Editing a Helical Minibinder Against a Putative Exported Protein from Yersinia

The starting design is an 89-residue minibinder that lays its first and third helices against the strands and one loop of its target, a putative exported protein from Yersinia. All structures and outcomes here are computed predictions, untested by experiment.

Target sequence: MAQPYAQEITRAQSLNLQKVGTVSAQVFGSPMDIEAEIKRRANASGAPYYLIIMMSDSVYPGIWYANALLYK

Starting binder sequence: SKLLGILFIAAAIAMVINMAKYAKLKNKKLARILKKYEKIFKKRLKEFEATKDKKEQKRIYDEFQDEQDKMWDELYDAVEEAEAEAANQ

Predicted starting complex, target first:
Amino acid sequence: MAQPYAQEITRAQSLNLQKVGTVSAQVFGSPMDIEAEIKRRANASGAPYYLIIMMSDSVYPGIWYANALLYK
Amino acid sequence: SKLLGILFIAAAIAMVINMAKYAKLKNKKLARILKKYEKIFKKRLKEFEATKDKKEQKRIYDEFQDEQDKMWDELYDAVEEAEAEAANQ
Repeated sequence: MAQPYAQEITRAQSLNLQKVGTVSAQVFGSPMDIEAEIKRRANASGAPYYLIIMMSDSVYPGIWYANALLYK
Repeated sequence: SKLLGILFIAAAIAMVINMAKYAKLKNKKLARILKKYEKIFKKRLKEFEATKDKKEQKRIYDEFQDEQDKMWDELYDAVEEAEAEAANQ
């Protein structure tokens, strides 16, 4: 079977899973752009699940930063 | 682009400095981790700014990204340790 991309989960869903790492990402653009980039980096890590903890452009508007916890 | 890379690394430094000010009031281990990475990221910014070769710029940026990921690993581990200690009191 084809392997799916890493799936975004909620905090509640994470309670039944094992944390295996973290990823961060940054991009110029929109909230959708940073969501896509964090998903790409989570997928590259090999983890099946990720939970976004922070997503912000407050330091430099338009430059989005995010980090996520990785789970299996 | 080189300009975006500079801005991304500079934004990470600014974030870390701000977080370290807050962490100093609450958790000495978090503050130490953030101070460590502030130095690392400042070094990476200088290297990135000085480099004209695009392959070398990418290598430096990839190493910075790796270091940023490691910083969050260390920060979240330290938070979990503190939470576990509080739960046992």

Target residues are always marked as such, and all others belong to the binder. On helix 1, Leu7, Phe8, Ala11 and Met15 cover a patch formed by target Gln26, Val27, Tyr60, Ile63 and Tyr65. Along helix 3, Tyr61, Gln65, Gln68, Asp69 and Asp73 hydrogen-bond to the target strand running from Thr22 to Gln26, while Trp72 and Tyr76 lie across neighbouring strands. Asp69 also pairs with target Arg41, and Asp77 and Glu80 with target Lys19.

1. The first round tries Glu80Leu, replacing a helix 3 glutamate that forms a salt bridge with target Lys19. Predicted binding is essentially unchanged, and the starting design remains the running best. Leu80 finds no lasting partner, but Asp73 now pairs with the lysine, which suggests that nearby acids can cover for Glu80.

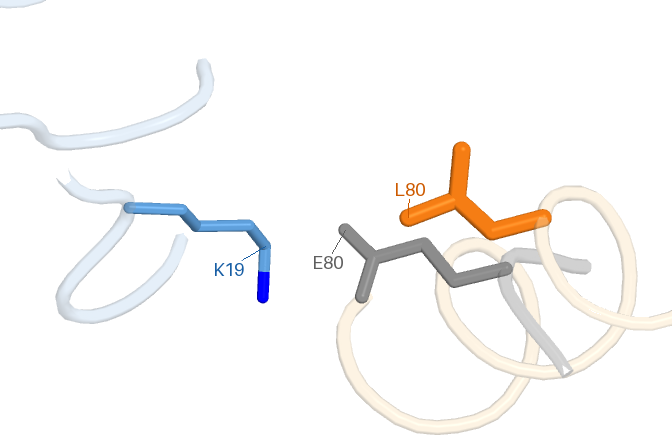
Glu80Leu beside target Lys19, with the old side chain in gray, the new one in orange and the target residue in blue. These views use one predicted model apiece and draw its polar contacts as dashes; the discussion ignores those that don't recur across predictions.

2. Met15Ile shortens and branches a helix 1 side chain that rests on target Tyr65. Predicted binding improves, and the edit is carried forward. Ile15 only grazes the tyrosine, but Leu3 and Ile6 now reach target Phe28 and Leu7 reaches target Gln26, while Phe8 loses its contacts. The benefit probably comes from this reseating of helix 1.

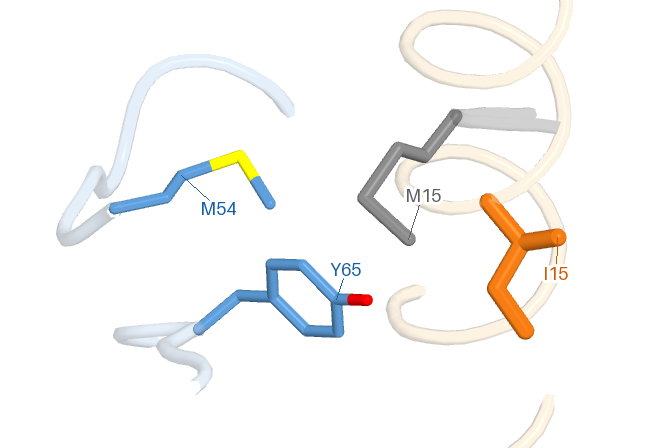
Met15Ile with target Met54 and Tyr65.

3. Ile6Ala and Asp69Lys come together. Ile6 lies against target Phe28, while Asp69 touches target Val23, hydrogen-bonds to target Ser24 and pairs with target Arg41. Predicted binding is greatly reduced. Ala6 has no stable contact, Lys69 merely brushes target Thr22, and Gln65 loses its bonds to target Ser24. A positive charge facing the arginine is a likely cause, though the trimmed isoleucine may contribute.

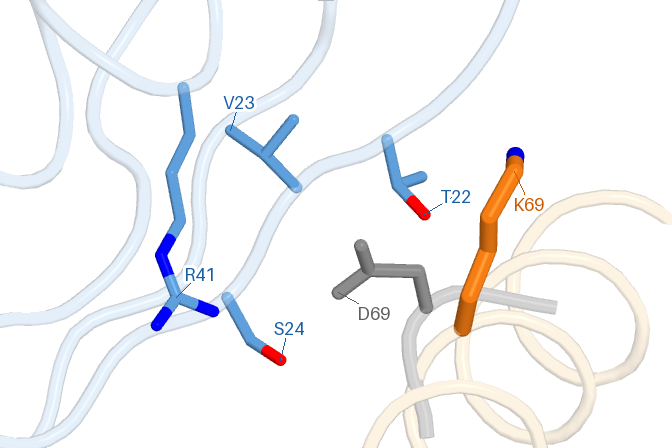
Asp69Lys with target Thr22, Val23, Ser24 and Arg41.

4. Leu7Phe enlarges a residue touching target Gln26, Val27, Phe28 and Ile63. Alongside it, Tyr76Arg replaces a ring that covers target Thr22, Ile53 and Leu69 and hydrogen-bonds to target Asn67. The pair sharply reduces predicted binding. The binder can no longer be placed reliably, so its contacts offer no explanation, although crowding at position 7 and a charge on a hydrophobic patch are both plausible.

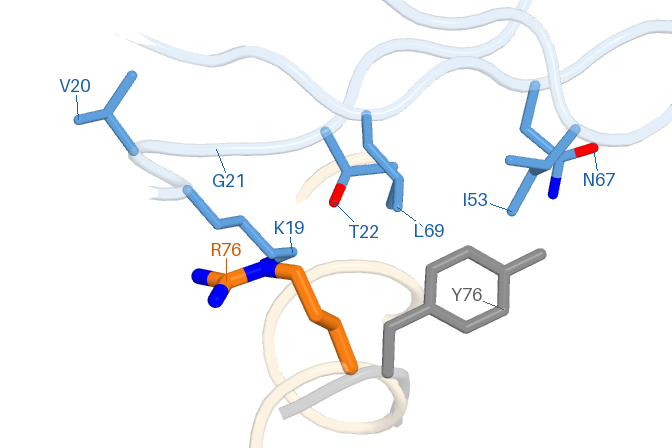
Tyr76Arg, with the variant overlaid on the earlier design's pose, near target Lys19, Thr22, Ile53, Asn67 and Leu69.

5. Tyr37Met alters a helix 2 residue that has no persistent contact with the target. Predicted binding is reduced. Met37 makes none either, yet Ile6 and Leu7 leave target Phe28, and Ile6 moves to target Ile63. The effect seems indirect, perhaps passing through the packing of the binder's own helices.

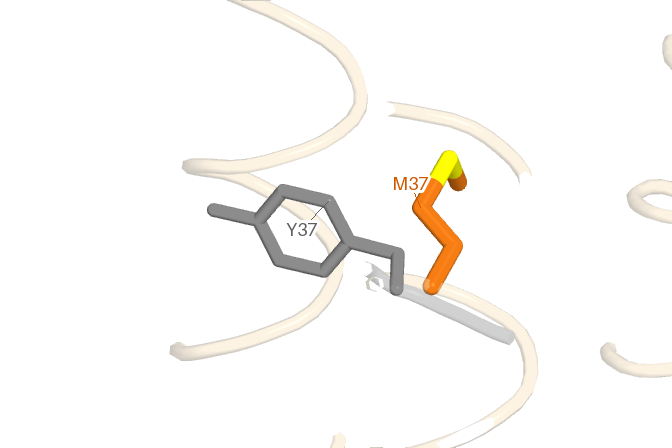
Tyr37Met, with no target residue near enough to draw.

6. Ile17Lys and Asn18Ser change adjacent helix 1 residues, the first skimming target Val59 and the second resting on target Met54. The result is a reduction in predicted binding. Neither new side chain holds on to the target, and Phe8 returns to the interface as Leu3 and Ile6 leave target Phe28. One or both original residues may help keep helix 1 seated.

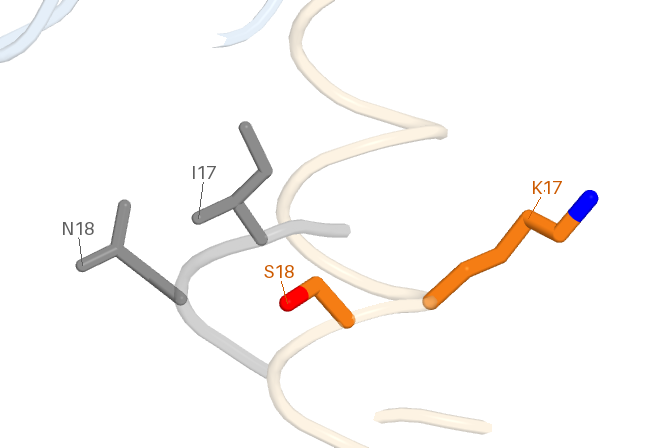
Asn18Ser and Ile17Lys, with the old binder overlaid on the new pose and no target residue within drawing range.

7. Tyr61Glu replaces a hydrogen-bond partner of target Gln26, and Asp69Gln replaces the acid that engages target Val23, Ser24 and Arg41. Predicted binding is much reduced. Glu61 makes no lasting contact, and Gln69 bonds to target Thr22 in place of the aspartate's partners. Helix 3 thus gives up polar links at both sites, and either loss could be responsible.

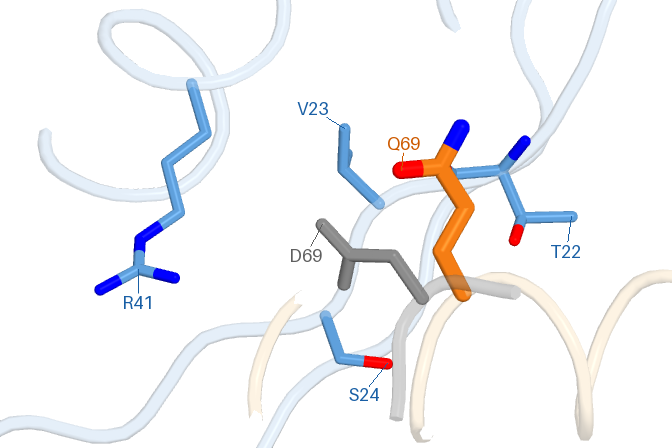
Asp69Gln with target Thr22, Val23, Ser24 and Arg41.

8. This round combines Tyr76Met with Asp77Glu. The tyrosine spans target Thr22, Ile53, Asn67 and Leu69, and the aspartate pairs with target Lys19. Predicted binding is strongly reduced. The binder shifts, Met76 retains only target Leu69, and Glu77 loses the salt bridge despite keeping its charge. Both the missing ring and the longer acid may fit poorly here.

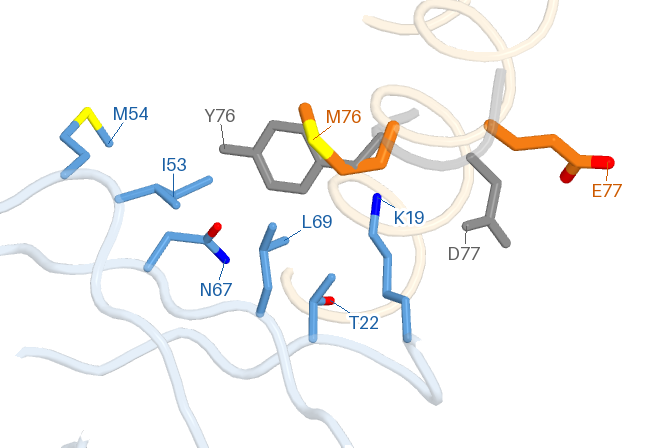
Tyr76Met and Asp77Glu with target Lys19, Thr22, Ile53, Met54, Asn67 and Leu69.

9. Ile15Val and Asp73Ala each make a side chain smaller. Ile15 lightly touches target Tyr65, while Asp73 pairs with target Lys19, sits against target Gly21 and Thr22, and hydrogen-bonds to that threonine. Predicted binding is improved, and both edits join the running best. Val15 settles on target Tyr65, Ala73 keeps hold of target Thr22 through packing and a backbone hydrogen bond, and Ile13 and Trp72 gain target Tyr60 and Met54, respectively. Smaller residues may allow a closer fit, but neither edit can be credited alone.

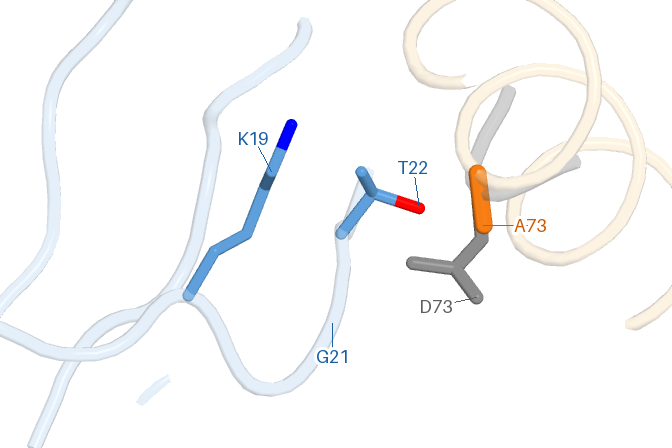
Asp73Ala with target Lys19, Gly21 and Thr22.

10. Ala73Gln lengthens the residue lying against target Thr22, and Gln89Tyr changes the binder's last residue, which has no regular target partner. A large reduction in predicted binding follows. Gln73 only skims target Gly21 and Thr22, Tyr89 remains unengaged, and the binder moves. Glutamine may be too long to sit beside this strand, although its effect is not isolated.

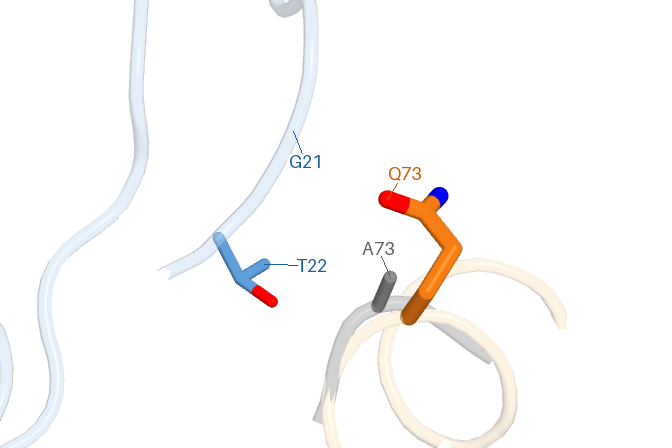
Ala73Gln with target Gly21 and Thr22.

11. Ile6Arg puts a charged side chain where isoleucine meets target Phe28. Predicted binding is greatly reduced. Arg6 finds no stable partner and the binder shifts, taking Leu3 off target Phe28 and Leu7 off target Gln26 and Val27. This seating of helix 1 appears to depend on hydrophobic contact at position 6.

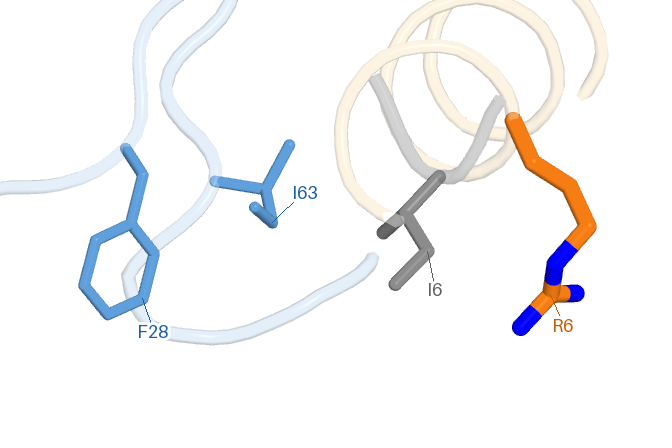
Ile6Arg with target Phe28 and Ile63.

12. Phe8Leu and Leu75Tyr change two residues that make no consistent target contact in the running best. Together they improve predicted binding, and both are kept. The binder repositions, bringing Leu8 onto target Gln26 and Val27, Ala11 onto target Tyr60, Ala12 onto target Tyr65 and Met19 onto target Met54, while Leu3 and Ile6 release target Phe28. Leucine may let more of helix 1 lie against the target. Tyr75 stays off the interface, but could help indirectly.

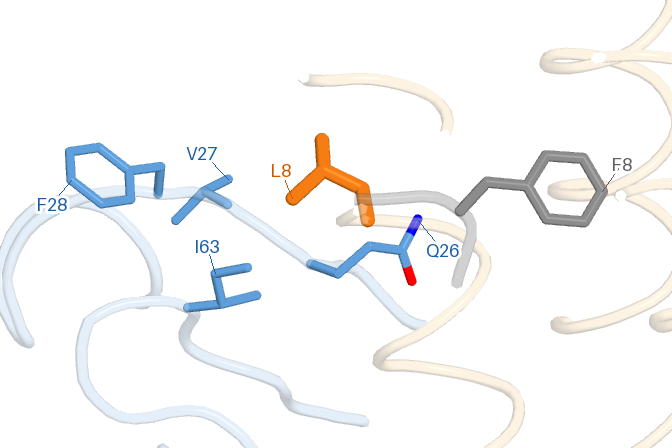
Phe8Leu with target Gln26, Val27, Phe28 and Ile63.

13. Leu8Lys changes the residue on target Gln26 and Val27, and Val15Ala trims the one on target Tyr65. Predicted binding is sharply reduced. Ala15 still meets the tyrosine, but Lys8 keeps only target Gln26, to which Gln65 no longer hydrogen-bonds. A charge at this packing site is probably unfavorable, and the smaller alanine may add to the cost.

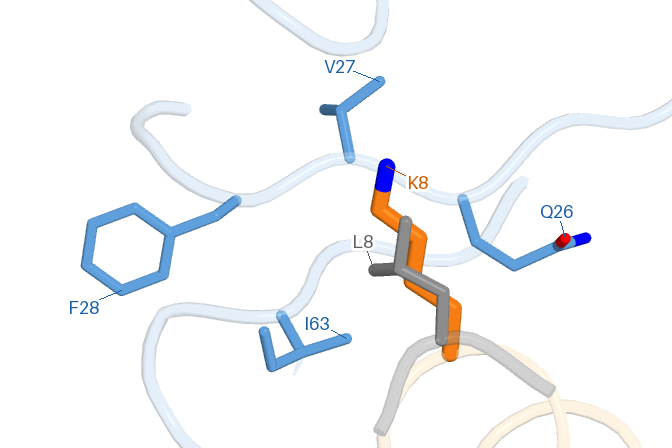
Leu8Lys with target Gln26, Val27, Phe28 and Ile63.

14. Asp69Asn swaps the acid that contacts target Val23, Ser24 and Arg41 for a neutral amide of nearly the same shape. This single edit greatly reduces predicted binding. Asn69 still touches the valine and hydrogen-bonds to the serine, but the salt bridge to target Arg41 is gone, and Gln65 loses a bond to target Ser24. The negative charge therefore seems to be what matters, consistent with the lysine and glutamine variants of rounds 3 and 7.

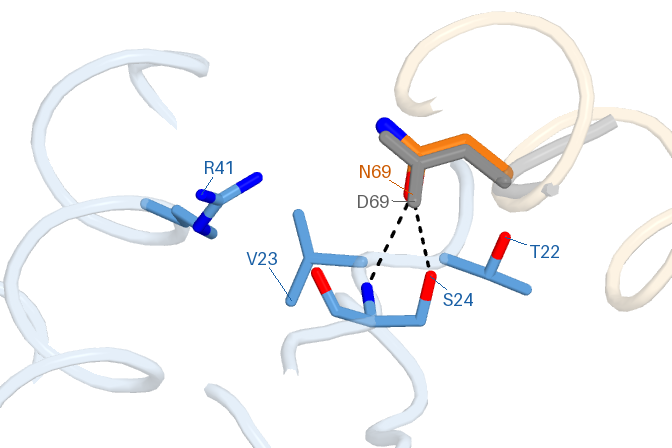
Asp69Asn with target Thr22, Val23, Ser24 and Arg41.

15. Ala10Thr is paired with Trp72Phe. Ala10 brushes target Tyr60, while Trp72 lies over target Met54, Tyr65 and Asn67 and hydrogen-bonds to target Tyr65. Predicted binding is much reduced. Thr10 now rests on target Tyr60, and Phe72 keeps the tryptophan's neighbours and adds target Ser24, but it lacks the ring NH needed for the hydrogen bond. That loss is a plausible cause, though the threonine cannot be excluded.

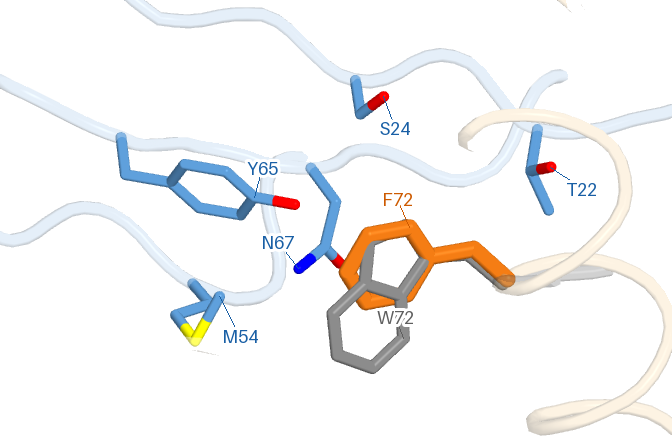
Trp72Phe with target Thr22, Ser24, Met54, Tyr65 and Asn67.

16. Ala10Ile and Val15Trp add bulk where alanine grazes target Tyr60 and valine sits on target Tyr65. Predicted binding stays about the same, so neither edit is adopted. Ile10 remains at the margin, whereas Trp15 spreads over target Met54, Ser56, Val59 and Tyr65. There seems to be room for a large ring, and the contacts do not explain why the wider coverage brings no gain.

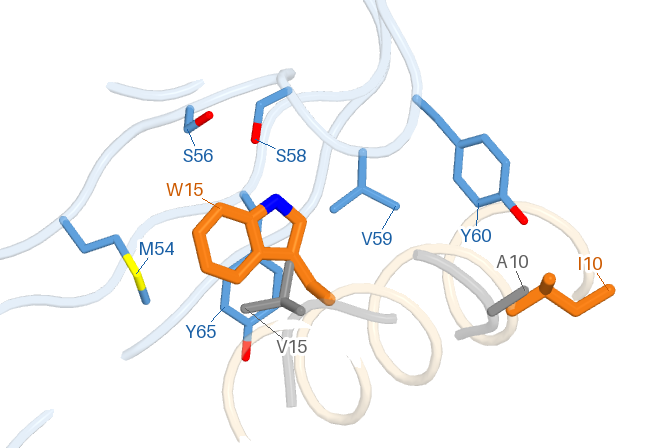
Val15Trp and Ala10Ile with target Met54, Ser56, Ser58, Val59, Tyr60 and Tyr65.

17. Tyr76Leu replaces the ring that now covers target Ile53, Asn67 and Leu69 and hydrogen-bonds to the asparagine. The reduction in predicted binding is large. Leu76 reaches only target Ile53, and Met19, Gln68 and Asp69 also lose some packing. Hydrophobic character alone appears insufficient. As the arginine and methionine variants also suggest, this site probably needs tyrosine's broad ring, its hydroxyl, or both.

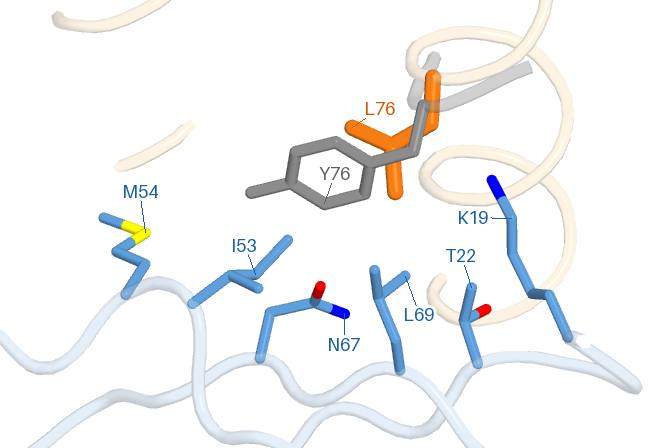
Tyr76Leu with target Lys19, Thr22, Ile53, Met54, Asn67 and Leu69.

18. Leu8Phe restores the original residue where leucine meets target Gln26 and Val27, and Asp77Glu lengthens the acid paired with target Lys19. Predicted binding is reduced. Phe8 keeps both neighbours and adds target Ile63, but Glu77 hardly reaches the lysine, and Gln65 loses its bond to target Gln26. As in round 8, the extra methylene may misplace the charge, and the larger ring could also disturb nearby hydrogen bonding.

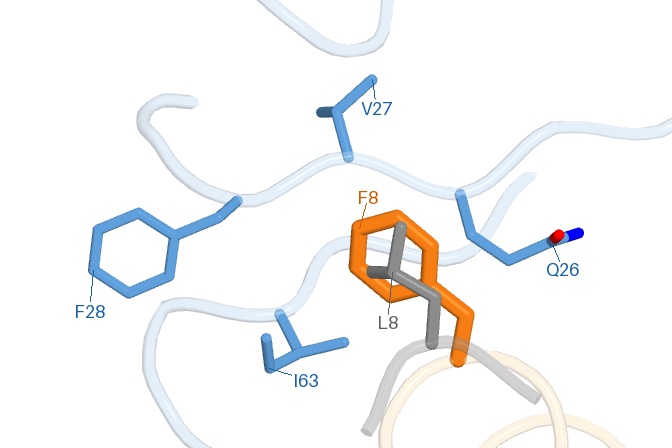
Leu8Phe with target Gln26, Val27, Phe28 and Ile63.

19. Ala12Val and Ala14Met enlarge two helix 1 alanines, one against target Tyr65 and the other just touching target Val59. The pair reduces predicted binding. Val12 contacts target Gln26 and Tyr65, Met14 contacts target Val59 and Tyr60, and Gln68 gains a hydrogen bond to target Ser24. These added contacts do not account for the outcome, though the extra bulk might strain a close fit.

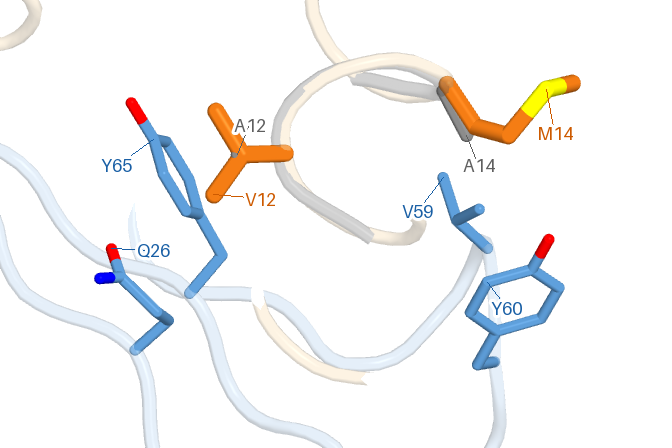
Ala12Val and Ala14Met with target Gln26, Val59, Tyr60 and Tyr65.

The best design overall is the one from round 12. It carries Phe8Leu, Met15Val (by way of isoleucine), Asp73Ala and Leu75Tyr. Its predicted binding is greatly improved over the start, and its interface is modelled with confidence.

Final binder sequence: SKLLGILLIAAAIAVVINMAKYAKLKNKKLARILKKYEKIFKKRLKEFEATKDKKEQKRIYDEFQDEQDKMWAEYYDAVEEAEAEAANQ

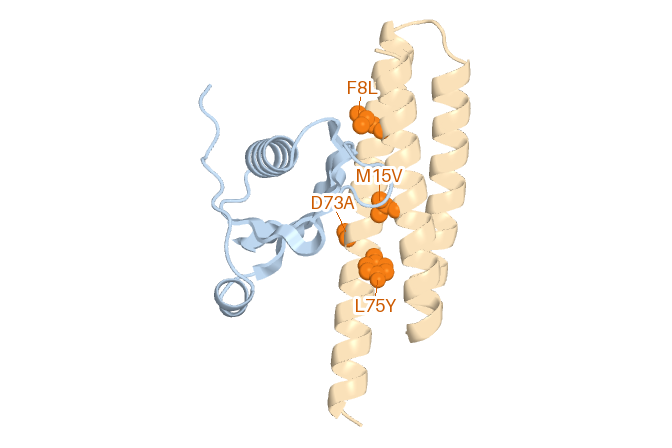
The final complex, with the target in pale blue, the binder in pale orange and the side chains that differ from the start as orange spheres.

Against this target, the predictions favor a binder whose helix 3 supplies closely matched polar and aromatic groups. The clearest preferences, each supported by a single edit, are for aspartate at 69, facing target Ser24 and Arg41, and tyrosine at 76, over target Ile53, Asn67 and Leu69. Paired edits suggest keeping tryptophan at 72 to bond with target Tyr65, a small residue at 73 beside target Thr22, and aspartate at 77 for target Lys19. Tyr61, Gln65 and Gln68 complete the modelled hydrogen-bond network around target Ser24 and Gln26, while the acid at 80 appears dispensable, at least when Asp73 is present.

On helix 1, the predictions favor nonpolar side chains of modest size: leucine at 8 against target Gln26 and Val27, alanines at 11 and 12 and valine at 15 against target Tyr60 and Tyr65, and methionine at 19 against target Met54. They argue against putting positive charges on this face, neutralizing or reversing the charge at 69, and giving up the ring at 76. Added bulk is no shortcut, since larger helix 1 residues can touch more of the target without improving predicted binding.